A proline on a surface loop is the landmark of this site on a DUF1203 domain-containing protein from Actinomycetota. Beside it lies a target helix bearing an aspartate, a phenylalanine and a serine, and a 70-residue minibinder spans both features.

Target sequence: MNPTTSLRVHAIEPRRLDDIFSANADGHGNLLLPFAASGEGEPLRCCLRYAVQGEQIALVSFAPFDHPSVWTEVGPIYIHASPCDGPTSVTKLPQQLATGPRVLRTYRADDTMNYDHNTVVSNEADLEPILERLLGEPDVETVHVRTLAPQCFLYAVTAAHPEDDASKSREYATVER

Starting binder: NAVEDRKVEVFGKAFARQIVNSRSGKSAEEQAREAVQGYKEQFGSDPAFEQRLYDRALELARNHPEEFAQ

Backbone model:
């Protein structure tokens, strides 16, 4: 194997979703309003797949960082309208959401934007190699993968670390206290 | 299962908030029944799950109202 960085894919943490569900609101001034998915390409950020027609989903405002940052961005995401099983993998890019052009925004360990490394990926075959290269850089801790046109947040990617992999997988699969 | 436990907890909290802050004059029990019926209509559910949800909503509203008051 080439000396490339292994990737860890992050859907929205279940606790952050559960806060939205229990409050019936997104924390940005909008109620959680469930509706039936059209199935025409609604990318769910809770589980990193497209919604199936008829699934109960919602459109909410979301900030990927859950702490103050001048680099934070708030934007719309689709989620299931209730708890779901989350992503099927944290080590493979989500197949359905890895197609098409992507905007990559890069961040340092302190969540400041490392904008000199920001990249637009026009060819989906290049997405994984570019992510591996970016996350191999010492001053790139996290990459946010976004759509091209509306630039909506899809998911975050970090370098995989052996001691972190088991813990992160369990957190996505279970509800903490 | 873990997903069902999450559903009971998050919607139990949401319904408790509705019950604690309601100005309808309806009892907590009546409001919990209505909330669970709404859940069933929105998402589908079975009677055992509905009972868990009803019980959790009332438990939270009665025993922890200060956590939900607005």
């Amino acid at each position: 194997m080439n000396p490339t960085t292994s990737l860890r894919v992050h859907a929205i943490e279940p606790r952050r979703l559960d806060d939205i569900f229990s409050a019936n609101a997104d924390g940005h001034g909008n109620l959680l309003l469930p509706f039936a998915a059209s199935g025409e390409g609604e990318p769910l950020r809770c589980c990193l797949r497209y919604a199936v027609q008829g699934e109960q989903i919602a459109l909410v405002s979301f900030a990927p960082f859950d702490h103050p940052s001048v680099w934070t961005e708030v934007g719309p995401i689709y989620i299931h309208a209730s708890p779901c099983d989350g992503p099927t993998s944290v080590t493979k890019l989500p197949q359905q959401l890895a197609t098409g052009p992507r905007v990559l925004r890069t961040y340092r360990a302190d969540d400041t934007m490392n904008y000199d490394h920001n990249t637009v990926v026009s060819n989906e075959a290049d997405l994984e190699p570019i992510l591996e290269r970016l996350l191999g850089e010492p001053d790139v801790e996290t990459v946010h993968v976004r759509t091209l046109a509306p630039q909506c947040f899809l998911y975050a990617v970090t370098a995989a670390h052996p001691e972190d992999d088991a813990s992160k997988s369990r957190e996505y699969a279970t509800v903490e206290r | 299962n873990a997903v069902e436990d999450r559903k009971v907890e998050v919607f139990g909290k949401a319904f408790a908030r509705q019950i604690v802050n309601s100005r309808s004059g309806k009892s907590a029990e009546e409001q919990a029944r209505e909330a669970v019926q709404g859940y069933k209509e929105q998402f589908g559910s079975d009677p055992a799950f509905e009972q868990r949800l009803y019980d959790r909503a009332l438990e939270l509203a009665r025993n922890h109202p200060e956590e939900f008051a607005q």

Every structure and every effect on binding described here comes from computation, with nothing measured in the laboratory.

In the binder's first helix, Val3, Arg6, Lys7, Val10 and Phe11 gather around that proline, target Pro83, while Lys13, Ala14 and Arg17 meet target Ser22. From the second helix, Gln42 and Phe43 reach target Gln56 and its surroundings. All mutations are in the binder, and each candidate is made from and compared with the working design, the best so far.

## Candidate 1

Q: What happens with tyrosine in place of Arg6 and alanine in place of Val10?

A: Predicted affinity falls sharply. Arg6 forms a salt bridge with target Asp18, and Val10 nestles against target Asp18, Phe21, Ser22 and Pro83. The candidate cannot be placed reliably. Tyrosine lacks the charge and alanine fills less space, so either could be responsible.

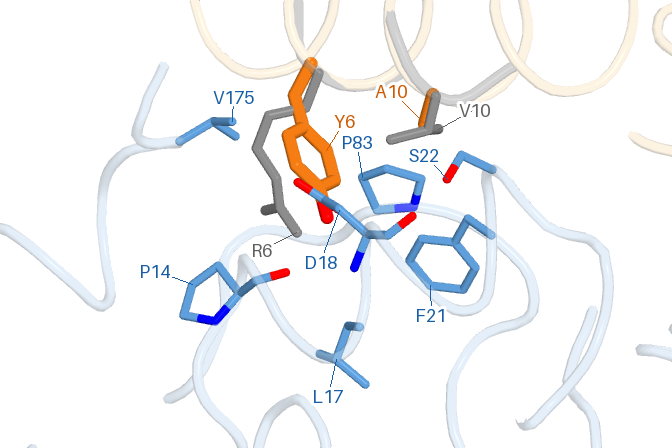
Tyrosine in place of Arg6 and alanine in place of Val10, overlaid on the earlier pose near Asp18, Phe21 and Pro83, with old side chains gray, new ones orange and target residues blue. Throughout, dashed lines are the polar contacts of just the one model drawn; the text follows the consensus of the predictions, so the two can differ.

## Candidate 2

Q: How does the binder fare with proline in place of Val3, leucine in place of Arg6, tryptophan in place of Phe11 and leucine in place of Lys13?

A: It comes out far behind in the prediction, with no dependable binding position. Leucine cannot reproduce Arg6's salt bridge, and tryptophan may crowd target Ser82 and Pro83, where Phe11 rests. The individual effects cannot be separated.

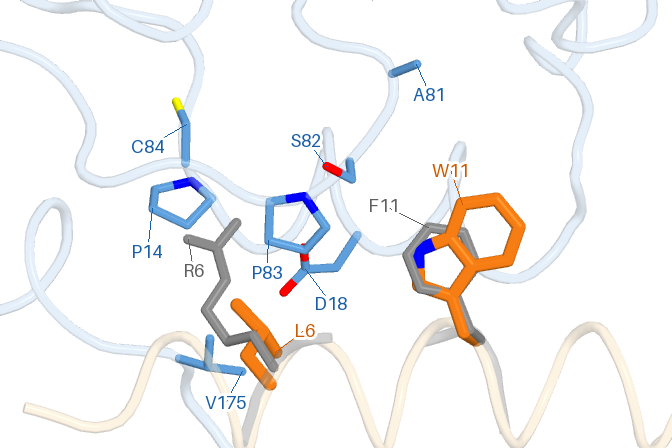
Leucine in place of Arg6 and tryptophan in place of Phe11, overlaid near target Asp18, Ser82 and Pro83.

## Candidate 3

Q: What does asparagine in place of Ala14 do?

A: It is predicted to be strongly deleterious. Ala14 touches target Ser22, whereas the asparagine finds no lasting partner and the binder shifts. In these surroundings, the larger side chain may be hard to accommodate.

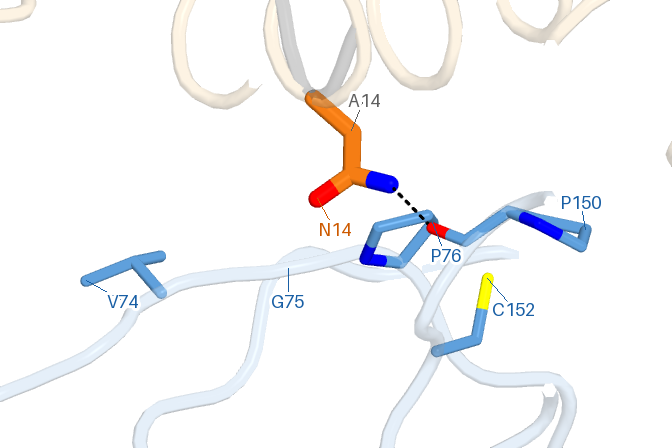
Asparagine in place of Ala14, with the earlier binder superimposed, near target Val74, Pro76 and Pro150.

## Candidate 4

Q: What follows from methionine in place of Val10 and glutamine in place of Arg17?

A: The candidate is expected to be a much weaker binder, and its position is uncertain. Methionine may be too long for valine's niche between the target helix and Pro83, while glutamine may miss Arg17's hydrogen bond to the backbone of target Ser22.

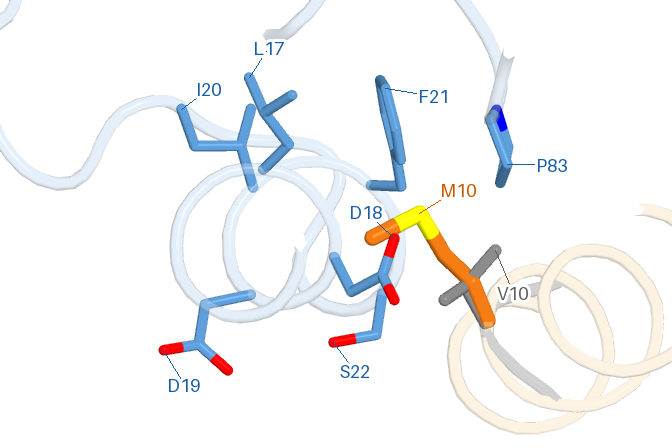
Methionine in place of Val10, overlaid near target Asp18, Phe21, Ser22 and Pro83.

## Candidate 5

Q: What is the effect of leucine in place of Val3?

A: Predicted affinity rises, and this becomes the working design. Near the start of the first helix, valine lies against target Pro83, Cys84 and Asp85; leucine touches only Pro83 and Cys84. The longer nonpolar side chain may fit the loop more snugly here, but the contacts alone do not explain the gain.

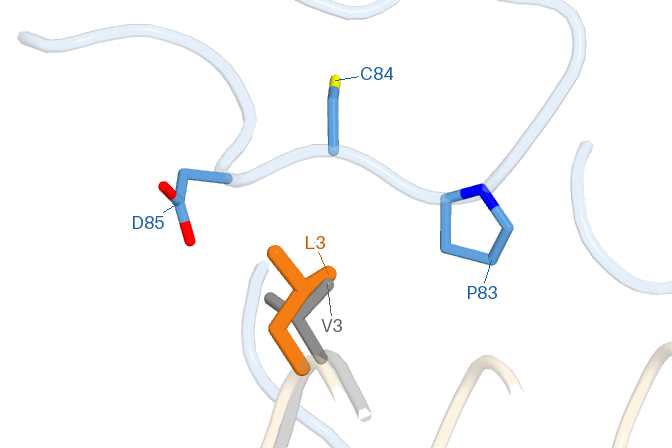
Leucine in place of Val3, beside target Pro83, Cys84 and Asp85.

## Candidate 6

Q: How does glutamate in place of Lys13 compare?

A: It comes out far behind in the prediction. Lys13 rests against target Ser22, and with the charge reversed no reliable complex emerges. The lysine has no salt bridge with the target to lose, so the cause is unclear.

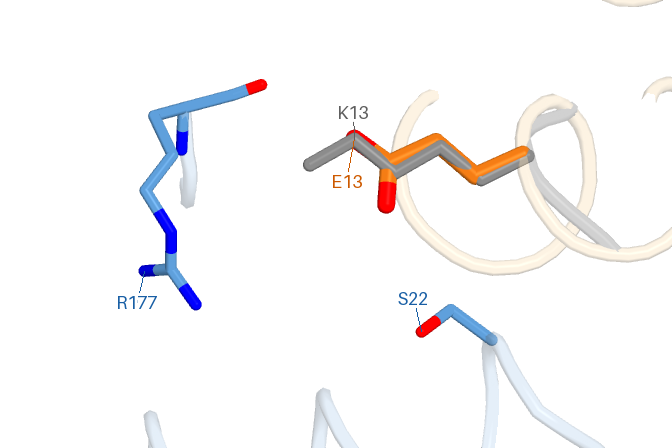
Glutamate in place of Lys13, overlaid near target Ser22 and Arg177.

## Candidate 7

Q: What happens with glutamate in place of Lys13 and asparagine in place of Ala14?

A: The pair is predicted to be beneficial and joins Leu3 in the working design. The old residues simply touch target Ser22. Both new ones keep that contact, while Glu13 hydrogen-bonds to Ser22 and Asn14 to the backbone of target Phe21. Binder Arg17 also gains a hydrogen bond to Ser22.

Each mutation alone is predicted to be strongly deleterious, although the lone asparagine is tested with Val3 rather than Leu3. The neighbors probably support each other in a polar network that suits the target's hydroxyl and exposed backbone.

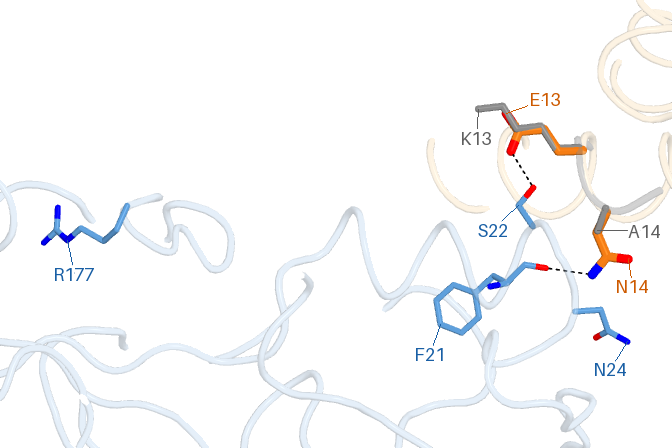
Glutamate in place of Lys13 and asparagine in place of Ala14, beside target Phe21, Ser22 and Asn24.

## Candidate 8

Q: What comes of valine in place of Leu3 and tyrosine in place of Ala35?

A: Predicted affinity falls steeply, leaving no trustworthy pose. Leu3 contacts target Pro83 and Cys84, but so does valine in the starting binder. Ala35, in the second helix, has no regular target contact, so bulky tyrosine may disturb the binder's own packing, though it is not tested alone.

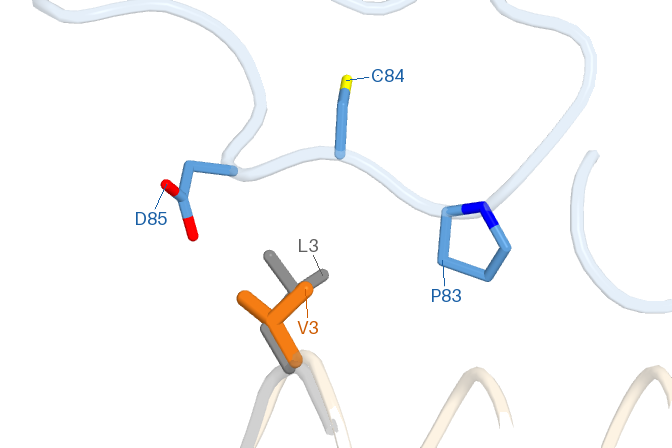
Valine in place of Leu3, overlaid near target Pro83, Cys84 and Asp85.

## Candidate 9

Q: How does the binder fare with valine in place of Leu3, arginine in place of Gln42, leucine in place of Tyr54 and valine in place of Ala57?

A: It comes out ahead in the prediction, and all four mutations pass into the working design. Like glutamine, Arg42 lies against target Pro34 and Gln56 and hydrogen-bonds to Gln56, but this longer donor also bonds to the Pro34 backbone. Val3 regains target Asp85, while positions 54 and 57, in the third helix, make no persistent target contact before or after.

Elsewhere, binder Arg6 gains contact with target Pro14 and binder Val10 with target Ser22, while Arg17 loses its added bond to Ser22. Arg42 is a plausible contributor, but no mutation can be credited individually.

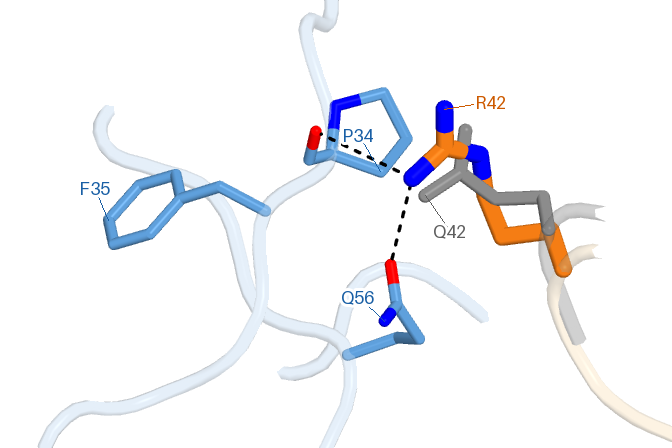
Arginine in place of Gln42, beside target Pro34, Phe35 and Gln56.

## Candidate 10

Q: What do tryptophan in place of Lys7 and glutamate in place of Phe43 do?

A: Together they are predicted to be highly deleterious, and the binder's placement becomes doubtful. Lys7 leans on target Pro83, and Phe43 covers target Gln56, Ala81 and Ser82. Glutamate may put an unpartnered charge where the ring sits, and tryptophan may crowd the proline.

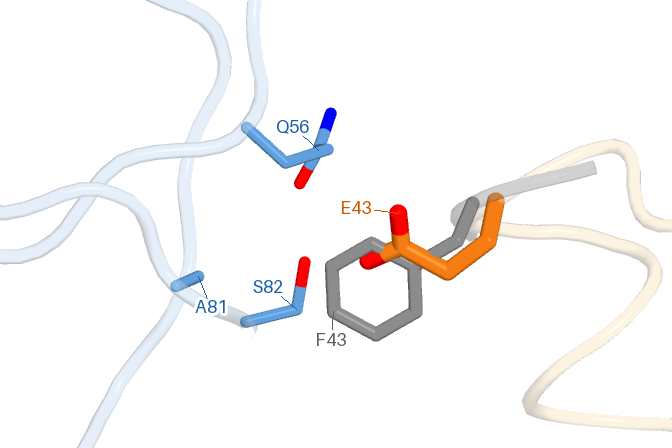
Glutamate in place of Phe43, overlaid near target Gln56, Ala81 and Ser82.

## Candidate 11

Q: What results from tyrosine in place of Asn14 and methionine in place of Phe43?

A: A much weaker binder is expected, and it docks differently. Position 14 leaves target Phe21, Ser22 and Asn24 for Gly75, Pro76 and Pro150, with hydrogen bonds to the backbone of Pro150 and Gln151. Met43 only grazes target Tyr78. These new contacts apparently cannot make up for the original site.

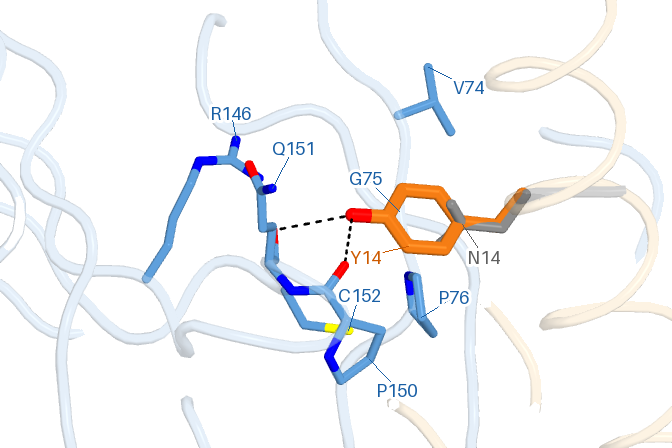
Tyrosine in place of Asn14, with the earlier binder superimposed, near target Gly75, Pro76, Pro150 and Gln151.

## Candidate 12

Q: What about leucine in place of Val10 and histidine in place of Asn14?

A: Predicted affinity falls a long way, with no clear binding arrangement. Both positions face target Phe21 and Ser22, and both side chains grow. Leucine may overfill valine's space, and histidine may not reproduce asparagine's hydrogen bond to the backbone.

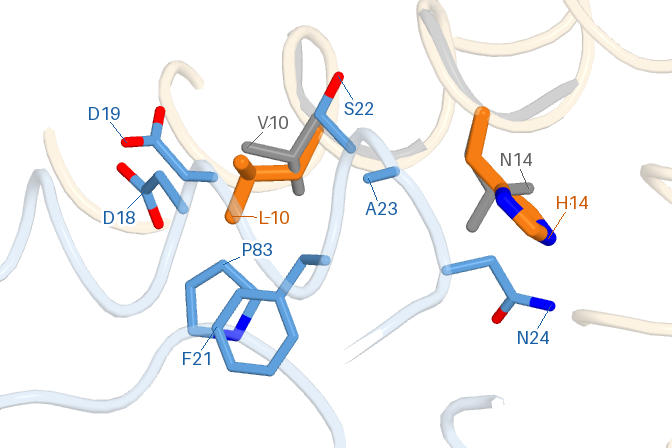
Leucine in place of Val10 and histidine in place of Asn14, overlaid near target Phe21, Ser22 and Asn24.

## Candidate 13

Q: What happens with proline in place of Lys7, leucine in place of Phe11, aspartate in place of Asn14 and glutamate in place of Arg42?

A: The candidate lands far behind in the prediction, without a settled pose. Proline may distort the helix beside target Pro83, and leucine offers target Ser82 less surface. Neither acidic side chain can donate the hydrogen bonds that Asn14 and Arg42 make to the target backbone. Any of these could contribute.

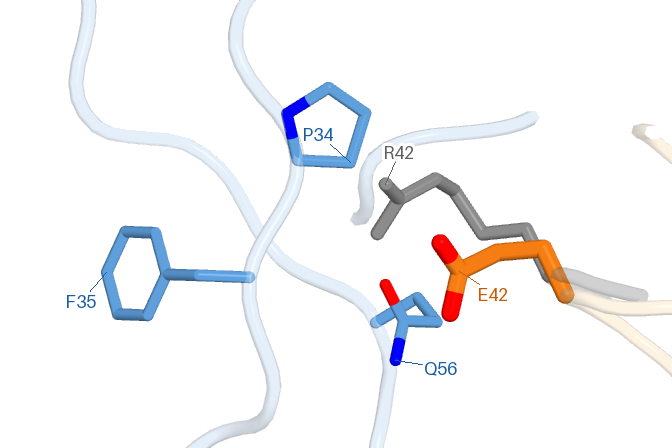
Glutamate in place of Arg42, overlaid near target Pro34, Phe35 and Gln56.

## Candidate 14

Q: What is the effect of arginine in place of Glu13, methionine in place of Asn14, aspartate in place of Arg42 and aspartate in place of His64?

A: The set is predicted to be severely deleterious and yields no reliable complex. It removes the polar pair facing target Phe21 and Ser22, and aspartate lacks arginine's reach toward target Pro34. His64 lies in a binder loop without stable target contact, and its share is unknown.

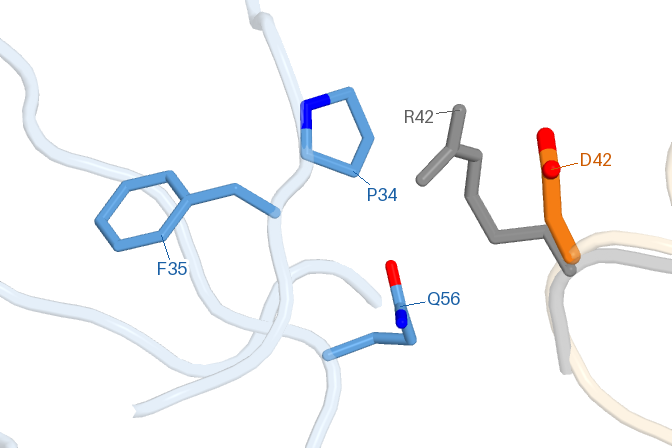
Aspartate in place of Arg42, overlaid near target Pro34, Phe35 and Gln56.

## Candidate 15

Q: How does serine in place of Glu13 compare?

A: Predicted affinity falls sharply, and the docking becomes uncertain. Serine may be too short to keep glutamate's hydrogen bond to target Ser22. This fits the idea that Asn14 depends on having glutamate next to it.

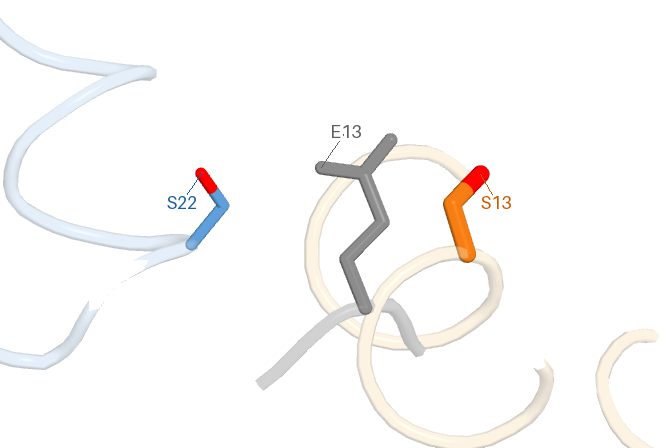
Serine in place of Glu13, overlaid near target Ser22.

## Candidate 16

Q: What follows from glutamate in place of Arg6 and phenylalanine in place of Arg42?

A: The candidate is expected to be a far weaker binder and cannot be positioned with confidence. Arg6 pairs with target Asp18 and bonds to the backbone of target Cys84, whereas glutamate would probably repel Asp18. Phenylalanine cannot supply Arg42's hydrogen bonds to target Pro34 and Gln56.

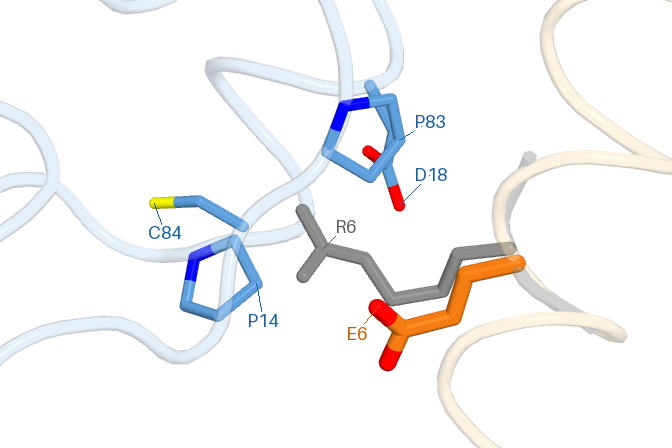
Glutamate in place of Arg6, overlaid near target Pro14, Asp18, Pro83 and Cys84.

## Candidate 17

Q: What do threonine in place of Asn14 and histidine in place of Arg17 do?

A: They put the candidate far behind in the prediction, with its pose unresolved. Asn14 and Arg17 bond to the target backbone at Phe21 and Ser22 respectively, and the shorter replacements may not reach.

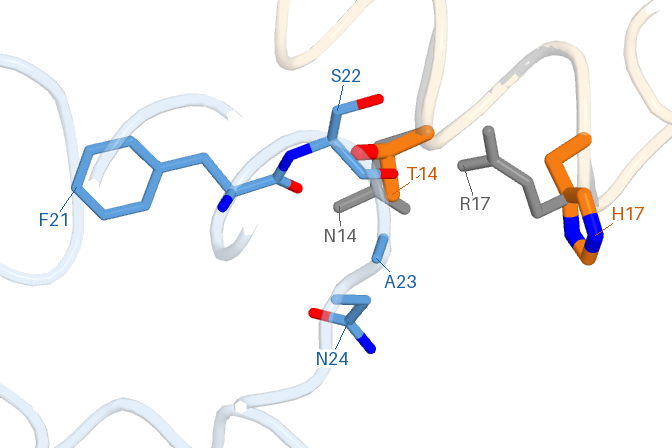
Threonine in place of Asn14 and histidine in place of Arg17, overlaid near target Phe21, Ser22 and Asn24.

## What the target wants

Candidate 9 is the best overall, with predicted affinity far above the start and a confidently modelled interface. It carries Glu13, Asn14, Arg42, Leu54 and Val57, with position 3 back at valine.

Final binder: NAVEDRKVEVFGENFARQIVNSRSGKSAEEQAREAVQGYKERFGSDPAFEQRLLDRVLELARNHPEEFAQ

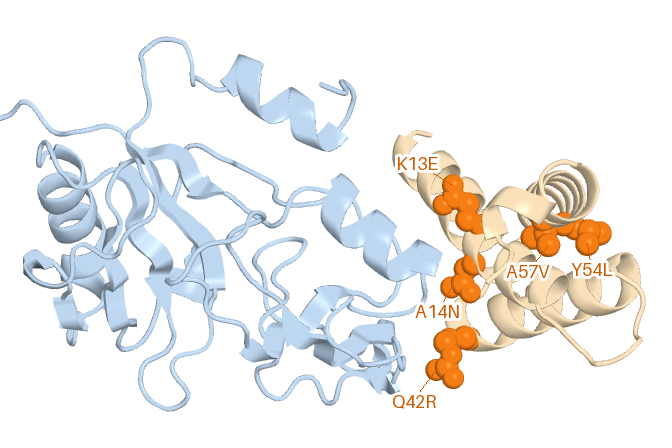
The whole final complex, with the target pale blue, the binder pale orange and side chains that differ from the start as orange spheres.

The predictions favor a first helix that bridges the target's Pro83 loop and the helix bearing Asp18. On the binder, this means valine or leucine at position 3, Arg6 for the salt bridge and compact Val10 in the middle, with Lys7 and the aromatic Phe11 and Phe43 against the loop. Around target Phe21 and Ser22, they favor binder Glu13 and Asn14 as a hydrogen-bonding pair, backed by Arg17. A long donor, Arg42, appears to suit target Pro34 and Gln56.

The predictions argue most directly against separating Glu13 from Asn14. With less certainty, because these mutations come in groups, they also disfavor replacing Arg6, resizing Val10, shortening Arg17, putting acids at positions 42 or 43, adding bulk at position 35 and introducing proline into the first helix.